# Changing a minibinder against the toxin CcdB

The target is the toxin CcdB from Rhodobacterales.

Target sequence: MVRQFDVYQLRSRAYVLVLRNDLLEEFPLIPVASLEPLDTPYAAIRGLQPEIELGDLRLRLAPHVLATALPSELDTHIGNVPEHRDAIVRAFDVLLAGV

Starting minibinder sequence: MSKKEKKERKVAAILLIILALFSDDPTKDSSKERKKVWKKHGKKLVKKLLKFLKDNSKDIEKIAKKLGYKGKEPKKFVKSLKDEAKAAEKFIKS

Structure prediction before any mutation:
């Protein structure tokens, strides 16, 4: 079962953070936000692009880079990041509400 | 956090899901596989999206204003979301 804040590597090798909500119920497309390599250029806006750590993997959330994934595109489950919940929620708040 | 602020955060969270869904929906240059998903499974979802957009238009406008949209732009943003949902609905029914 794909859960909110799961991290997957896609067949394309990109990393994504799963955005799950009851609105979707059983809709097969999975909304995701991009997790980018730390050396990727990014906006220096406080709280917008937090670093997400998964074992030895360190990525930066890009909450403004949104997509859907087909289930067939989810190649490898990397983990779930409940310890980053507050930072993730704040990043989306910064994007949409300016907090 | 006030009742109003809790509602606004709920609306913002759902808006993010909608933006992700519309990034590659049938009104875009989406894959055949994605179009099949929308056609087979999208009817119930699109109905929910249209209801959400209708019921929460003012809160979505407030979010747009916080993002820097001015003048008529917040209303245009809400309309574009509704138009995109309606276009997806038309695709599903075709």
């Amino acid at each position: 079962m794909v859960r909110q804040f799961d991290v997957y590597q896609l067949r394309s090798r990109a990393y994504v953070l799963v955005l799950r909500n009851d609105l979707l119920e059983e809709f097969p497309l999975i909304p995701v936000a991009s997790l980018e390599p730390l050396d990727t250029p990014y906006a220096a806006i406080r709280g917008l692009q937090p670093e997400i750590e998964l074992g030895d993997l360190r990525l930066r959330l890009a909450p403004h880079v949104l997509a859907t994934a087909l289930p067939s595109e989810l190649d490898t489950h990397i983990g779930n990041v409940p310890e980053h919940r507050d930072a993730i929620v704040r990043a989306f708040d910064v994007l949409l509400a300016g907090v | 956090m006030s009742k109003k602020e809790k509602k606004e955060r709920k609306v913002a969270a759902i808006l993010l899901i909608i933006l992700a869904l519309f990034s590659d929906d049938p009104t875009k240059d989406s894959s055949k596989e994605r179009k099949k998903v929308w056609k087979k499974h999208g009817k119930k979802l699109v109905k929910k999206l249209l209801k959400f957009l209708k019921d929460n238009s003012k809160d979505i406008e407030k979010i747009a204003k916080k993002l820097g949209y001015k003048g008529k732009e917040p209303k245009k943003f809400v309309k574009s979301l509704k138009d995109e949902a309606k276009a997806a609905e038309k695709f599903i029914k075709s």

All structures and outcomes here come from computation, not experiment.

## Round 1: G42W

Following G42W, the binder is predicted to bind much more weakly than the starting design, our first incumbent. G42, in the binder's second helix, only grazes target F27, and with tryptophan there the complex cannot be modelled reliably. The large ring may simply have no room.

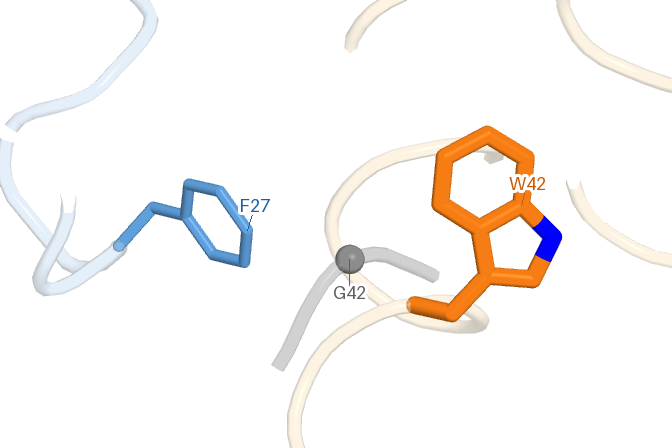
G42W near target F27, with the old side chain in gray, the new one in orange and target residues in blue. Only one of the repeated predictions is pictured each time, with dashes for its possible hydrogen bonds; the text goes by what most predictions agree on, which may be fewer bonds.

## Round 2: D24Y+E33I+I63L

Upon D24Y+E33I+I63L, the complex is predicted to form far less readily. In the incumbent, binder D24 hydrogen-bonds to target T68, while binder E33 and I63 rest against target L70 and L96. The variant finds no dependable placement. Losing the aspartate's hydrogen bonds is a plausible cause, though the three changes cannot be separated.

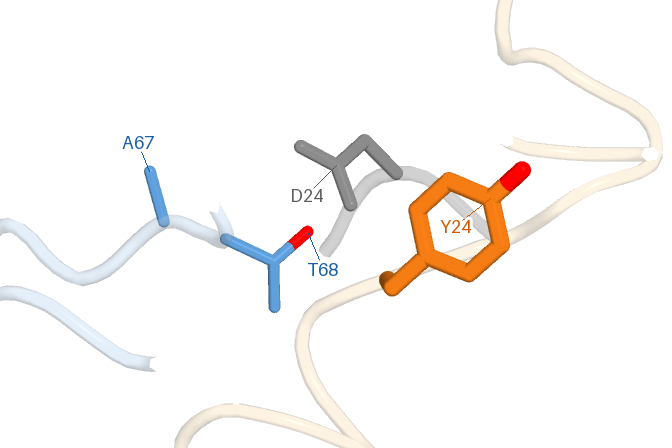
D24Y with target A67 and T68.

## Round 3: R34V

What R34V produces is weaker predicted binding. Binder R34 lies against target L29 and L70, hydrogen-bonds to T68 and forms a salt bridge with E73. Valine keeps only the two leucine contacts, suggesting that the arginine's charged tip matters as well as its nonpolar stem.

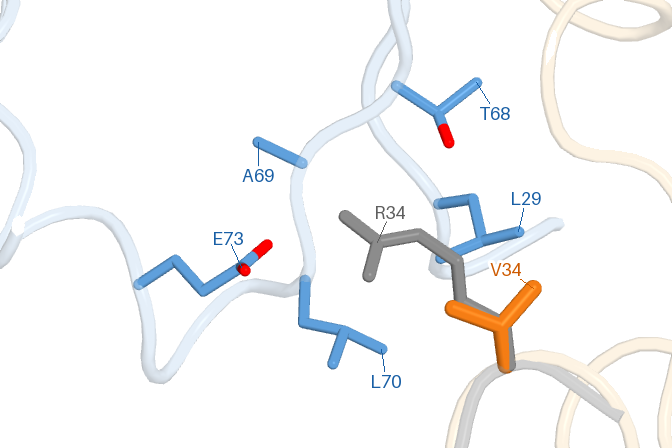
R34V with target L29, T68, L70 and E73.

## Round 4: A12E+I14M+W38H

With A12E+I14M+W38H in place, the binder is predicted to fall far behind the incumbent, and its position becomes uncertain. Binder A12 had touched target L96, I14 had skimmed target N21 and L23, and W38 had covered target F27 and L29. Either a charge beside L96 or a smaller, more polar ring at position 38 could spoil a hydrophobic contact.

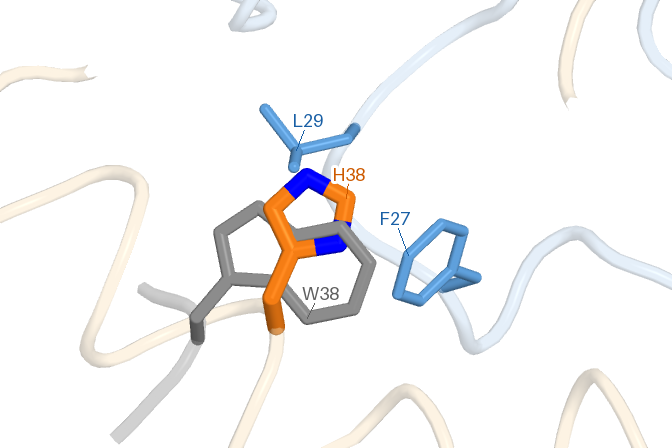
W38H with target F27 and L29.

## Round 5: R9P+I17L+K66L

Following R9P+I17L+K66L, predicted binding is much weaker. Binder position 9 loses its salt bridge to target D93, and proline may also distort the first helix. Leucine at 17 reaches target L23 but gives up L19 and P31, while leucine at 66 loses touch with target A97. Any of these could contribute.

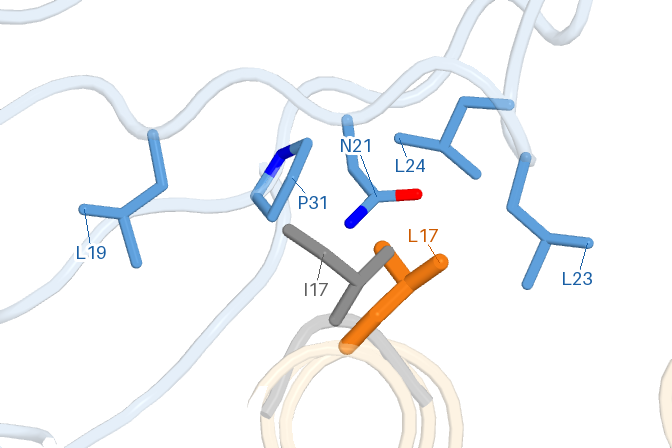
I17L with target L19, N21, L23, L24 and P31.

## Round 6: A13F

Upon A13F, the complex is predicted to form more readily. Alanine at this spot in the binder's first helix makes no lasting contact, whereas phenylalanine reaches target L19 and F92. Binder L16 and I17 each give up one of those partners, but the ring probably fills the hydrophobic space better. A13F is carried into the new incumbent.

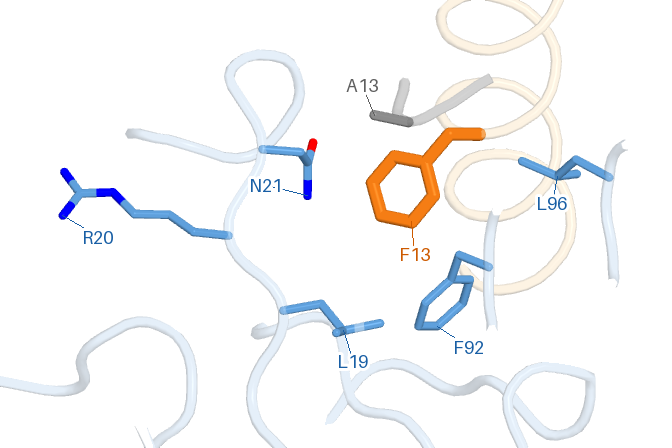
A13F with target L19, R20, N21, F92 and L96.

## Round 7: R34L

What R34L produces is far weaker predicted binding, with no trustworthy model of the complex. Like valine, leucine cannot supply the binder arginine's bonds to target T68 and E73. Both results point to a need for those polar links, although the contacts do not explain why leucine costs more.

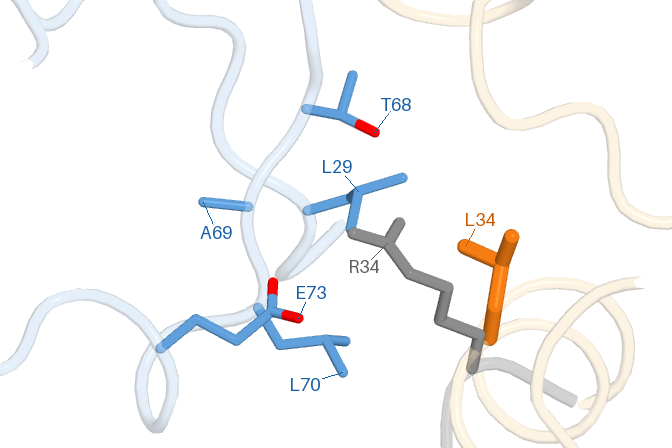
R34L with target L29, T68, L70 and E73.

## Round 8: A20T

With A20T in place, the binder is predicted to trail the incumbent by a wide margin. Threonine keeps the alanine's contacts with target L66 and A67 and adds P31, while binder I18 and L21 lose target L23 and T68. Its branched side chain may nudge the first helix out of place, so an added contact need not be a gain.

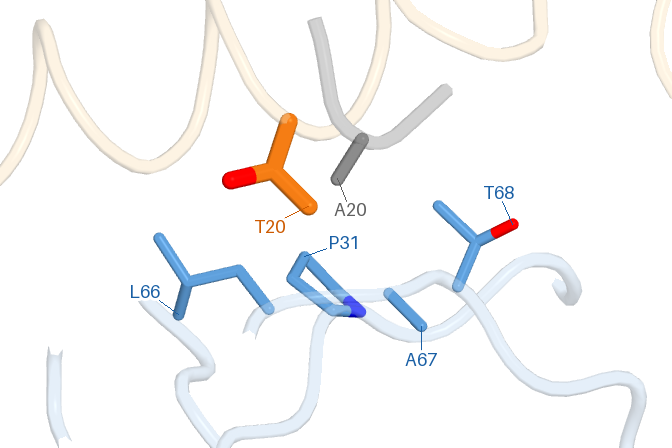
A20T with target P31, L66, A67 and T68.

## Round 9: L49Y

Following L49Y, the binder is expected to bind much more weakly. Binder L49 sits against target L23; tyrosine holds no stable contact, and nearby binder L45 loses L23 too. The bulkier ring seems to disturb the hydrophobic cover over this target leucine.

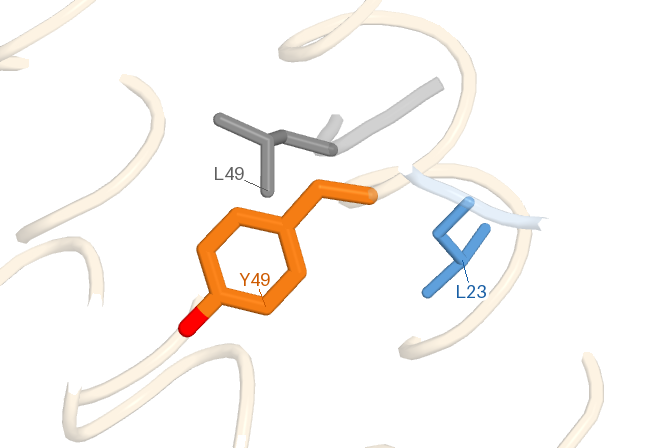
L49Y with target L23.

## Round 10: K10E+A12G+I14T

Upon K10E+A12G+I14T, the modelled complex forms far less readily. Binder position 10 has no persistent partner before or after, and position 14 stays at the fringe of target L23. Glycine at 12 nearly loses target L96. Glycine and threonine also favor helices less than the residues they replace, which may add to the cost.

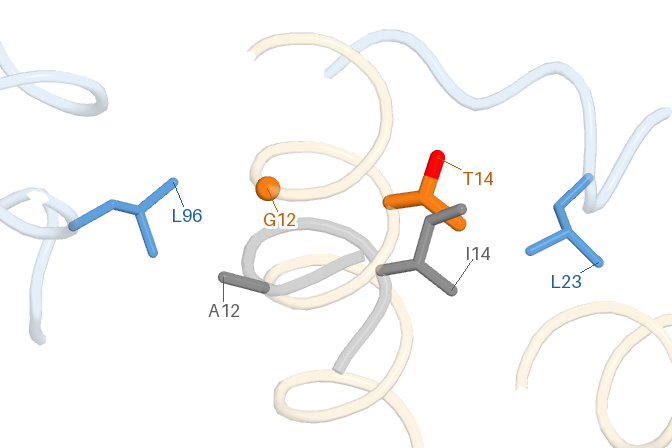
I14T and A12G with target L23 and L96.

## Round 11: K10E

What K10E alone produces is tighter predicted binding, so the previous loss probably lies with its companions. Neither lysine nor glutamate holds a target contact here, leaving the gain without a direct explanation. Reducing the lysine-rich binder's positive charge may help. Nearby, binder L16 regains target F92 as F13 loses it. K10E joins A13F in the incumbent.

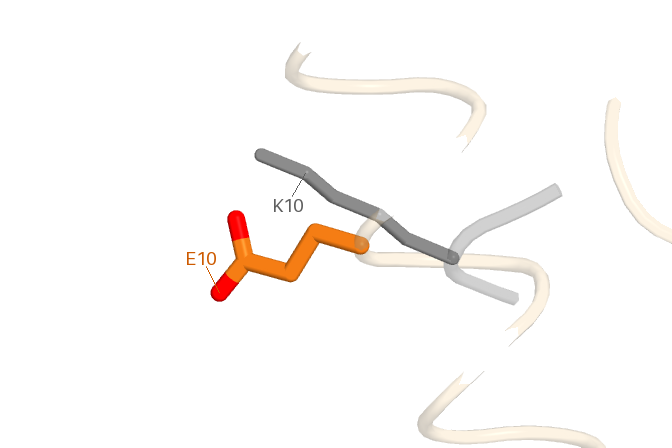
K10E, with no target residue close enough to be drawn.

## Round 12: R9M+F13M+K44R

With R9M+F13M+K44R in place, the binder is predicted to underperform the incumbent. Methionine at 9 touches target D93 but cannot pair with its charge, and methionine at 13 trades target L19 for F92. Arginine at 44 preserves the salt bridge to target E25, making the two methionines the likelier culprits.

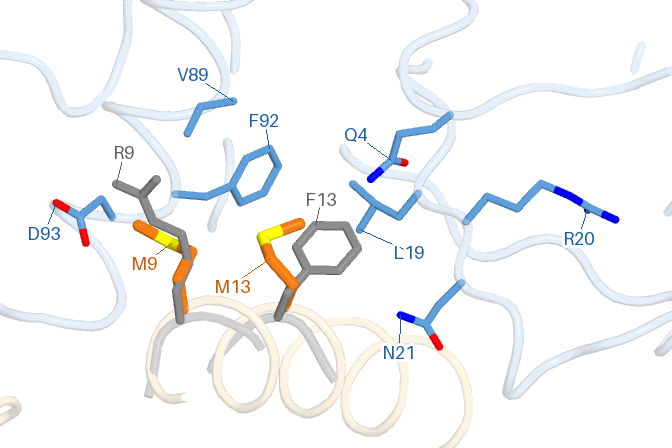
F13M and R9M with target residues including L19, V89, F92 and D93.

## Round 13: A12G+A20T+L67M

Following A12G+A20T+L67M, predicted binding is about as strong as before, and the incumbent stays. Glycine at 12 again all but releases target L96, which methionine at 67 still contacts. Threonine at 20 adds target L66 and A67 to P31. A20T is tolerated in this company, perhaps because a smaller residue at 12 lets the helix settle differently.

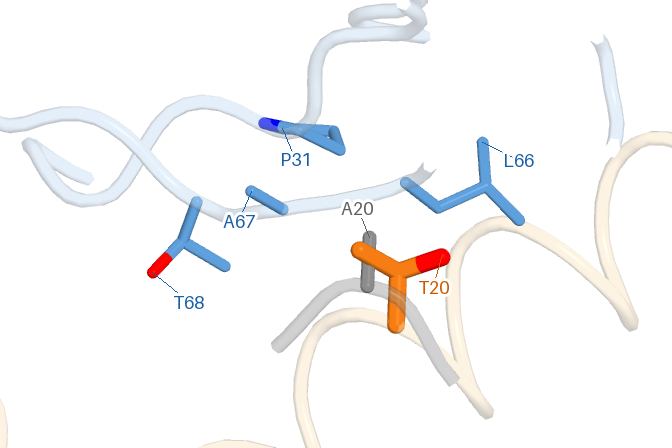
A20T with target P31, L66, A67 and T68.

## Round 14: E33T+K48Q+L49M

Upon E33T+K48Q+L49M, the complex is expected to form much less readily. Threonine at 33 retains target L70. Glutamine at 48 still touches target L23 but drops the salt bridge to E25, which binder K44 also loses. Methionine at 49, like tyrosine, fails to hold target L23. Together these losses probably loosen the second helix's grip.

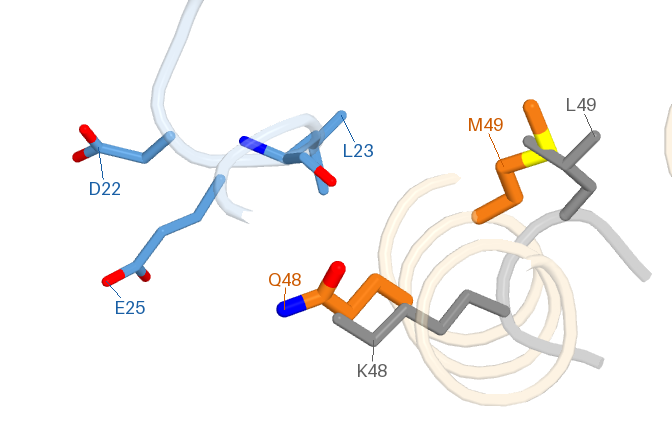
K48Q and L49M with target D22, L23 and E25.

## Round 15: A12L+I17V+L19I

What A12L+I17V+L19I produces is much weaker predicted binding. Leucine at 12 adds target D93 to L96, valine at 17 keeps target L19, L24 and P31, and isoleucine at 19 leans more firmly on target L66. Binder I14 and L45 lose target N21 and L23, but the contacts offer no clear reason for so large a drop.

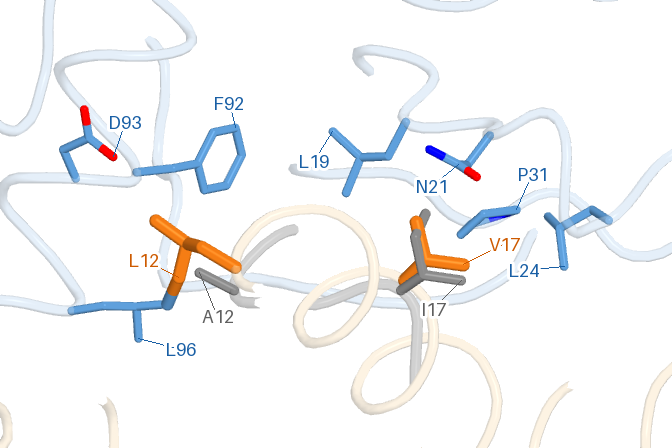
I17V and A12L with target L19, L24, P31, D93 and L96.

## Round 16: R9Y+L16A+I17M

With R9Y+L16A+I17M in place, the binder is predicted to fall well short of the incumbent. Tyrosine at 9 lies along target V89, R90 and D93 without the salt bridge, and methionine at 17 adds target R20 and N21. Alanine at 16 keeps target F92 but abandons L19, L66 and L96, possibly leaving a hydrophobic cavity.

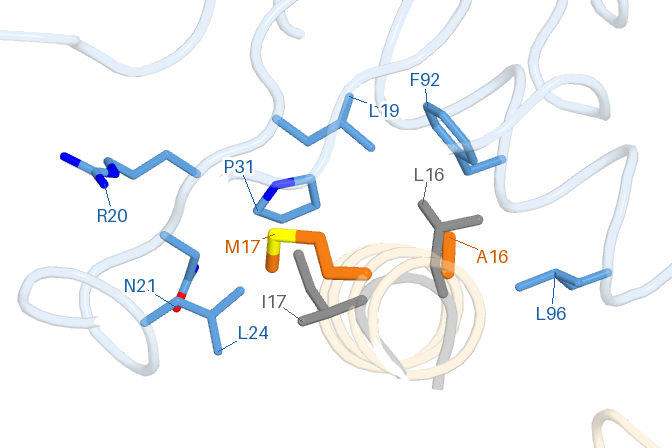
I17M and L16A with target L19, R20, N21, F92 and L96.

## Round 17: L16W

Following L16W, the binder is predicted to bind far more weakly. Tryptophan hydrogen-bonds to the backbone of target F92, keeps L96 and reaches L95, but leaves L19 and L66. Binder A20, R34 and L45 also lose contacts, which suggests that the ring is too large and shifts the whole binder.

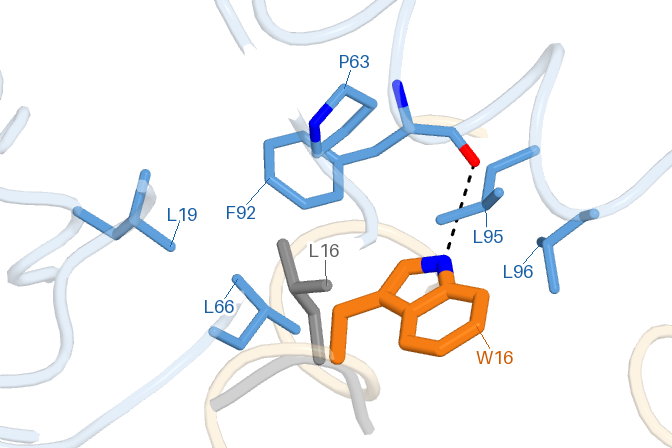
L16W with target L19, L66, F92, L95 and L96.

## Round 18: A20T

Upon A20T, now alone on the incumbent carrying K10E, the complex is predicted to form far less readily. Threonine again touches target P31, L66 and A67. Binder L45 and K66 lose target L23 and A97, and binder R9 approaches the like-charged target R90. The near tie in round 13 therefore appears to depend on A12G, L67M or both.

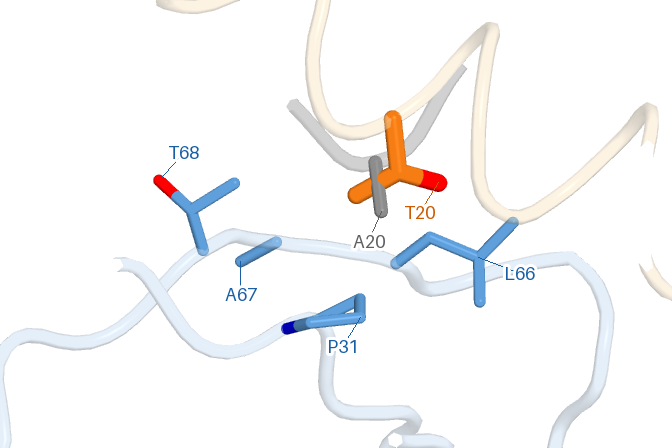
A20T with target P31, L66, A67 and T68.

## Round 19: L16V+I17Q+L67M

What L16V+I17Q+L67M produces is tighter predicted binding, and all three changes are kept. Valine at 16 releases target L19 but retains L66, F92 and L96, and methionine at 67 keeps target L96. Glutamine at 17 preserves the contacts with target L19, L24 and P31 and adds hydrogen bonds to the backbone of R20 and N21. Its amide can satisfy that loop as leucine, valine and methionine cannot. This is an appealing explanation, but none of the three changes is tested alone.

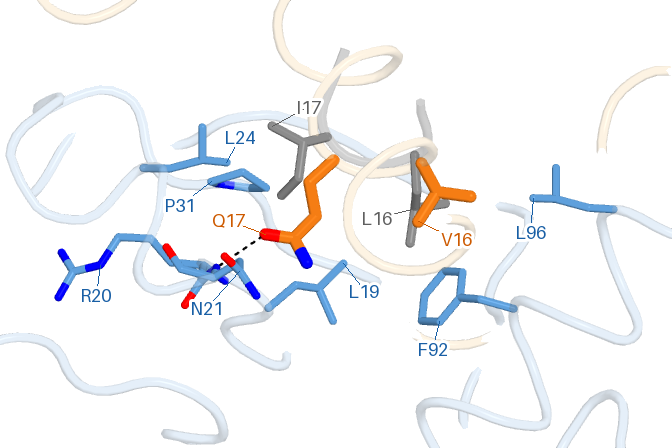
I17Q and L16V with target L19, R20, N21, L24, P31, F92 and L96.

## The resulting design

The best design overall carries K10E+A13F+L16V+I17Q+L67M. It is predicted to bind far better than the starting design, with a confidently modelled interface.

Final sequence: MSKKEKKEREVAFILVQILALFSDDPTKDSSKERKKVWKKHGKKLVKKLLKFLKDNSKDIEKIAKKMGYKGKEPKKFVKSLKDEAKAAEKFIKS

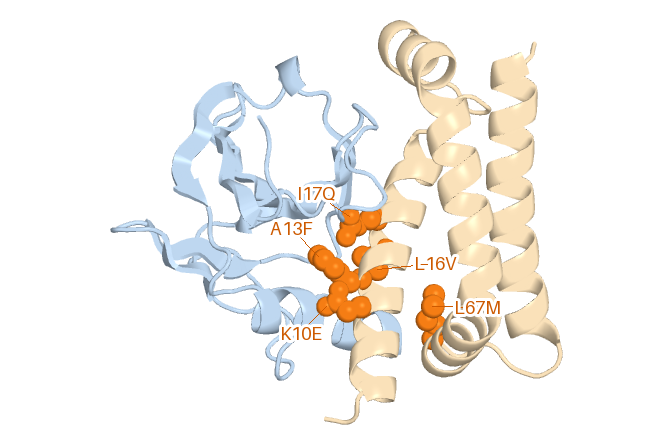
The whole final complex, with the target in pale blue, the binder in pale orange and the side chains that differ from the start as orange spheres.

## What CcdB wants from a binder

The predictions favor hydrophobic side chains of well-matched size along the binder's first helix. Phenylalanine at 13 ends up among target F5, L19, I88, V89 and F92. Position 16 suits a medium aliphatic residue, leucine or valine, against target L66, F92 and L96, while binder M67 also covers L96. Position 17 appears to suit glutamine, which combines nonpolar contact with bonds to the target backbone at R20 and N21.

On the second helix, binder V37, W38, H41 and L45 gather around target F27, with V37 and W38 also covering L29. The favored design keeps these, along with leucine at 49, whose replacements both lose target L23.

Polar links surround this core. Arginine at binder position 34 has the clearest support, bonding to target T68 and E73 beside the hydrogen bond from binder D24 to T68. In the final model, binder R9 and K66 pair with target D93, binder E10 with target R85, and binder K44 with target E26.

The predictions disfavor large aromatic rings at binder positions 16, 42 and 49, aliphatic replacements for R34, and threonine at 20 on its own. Removing R9 or shrinking position 16 to alanine also looks risky, though the evidence there comes only from combined changes.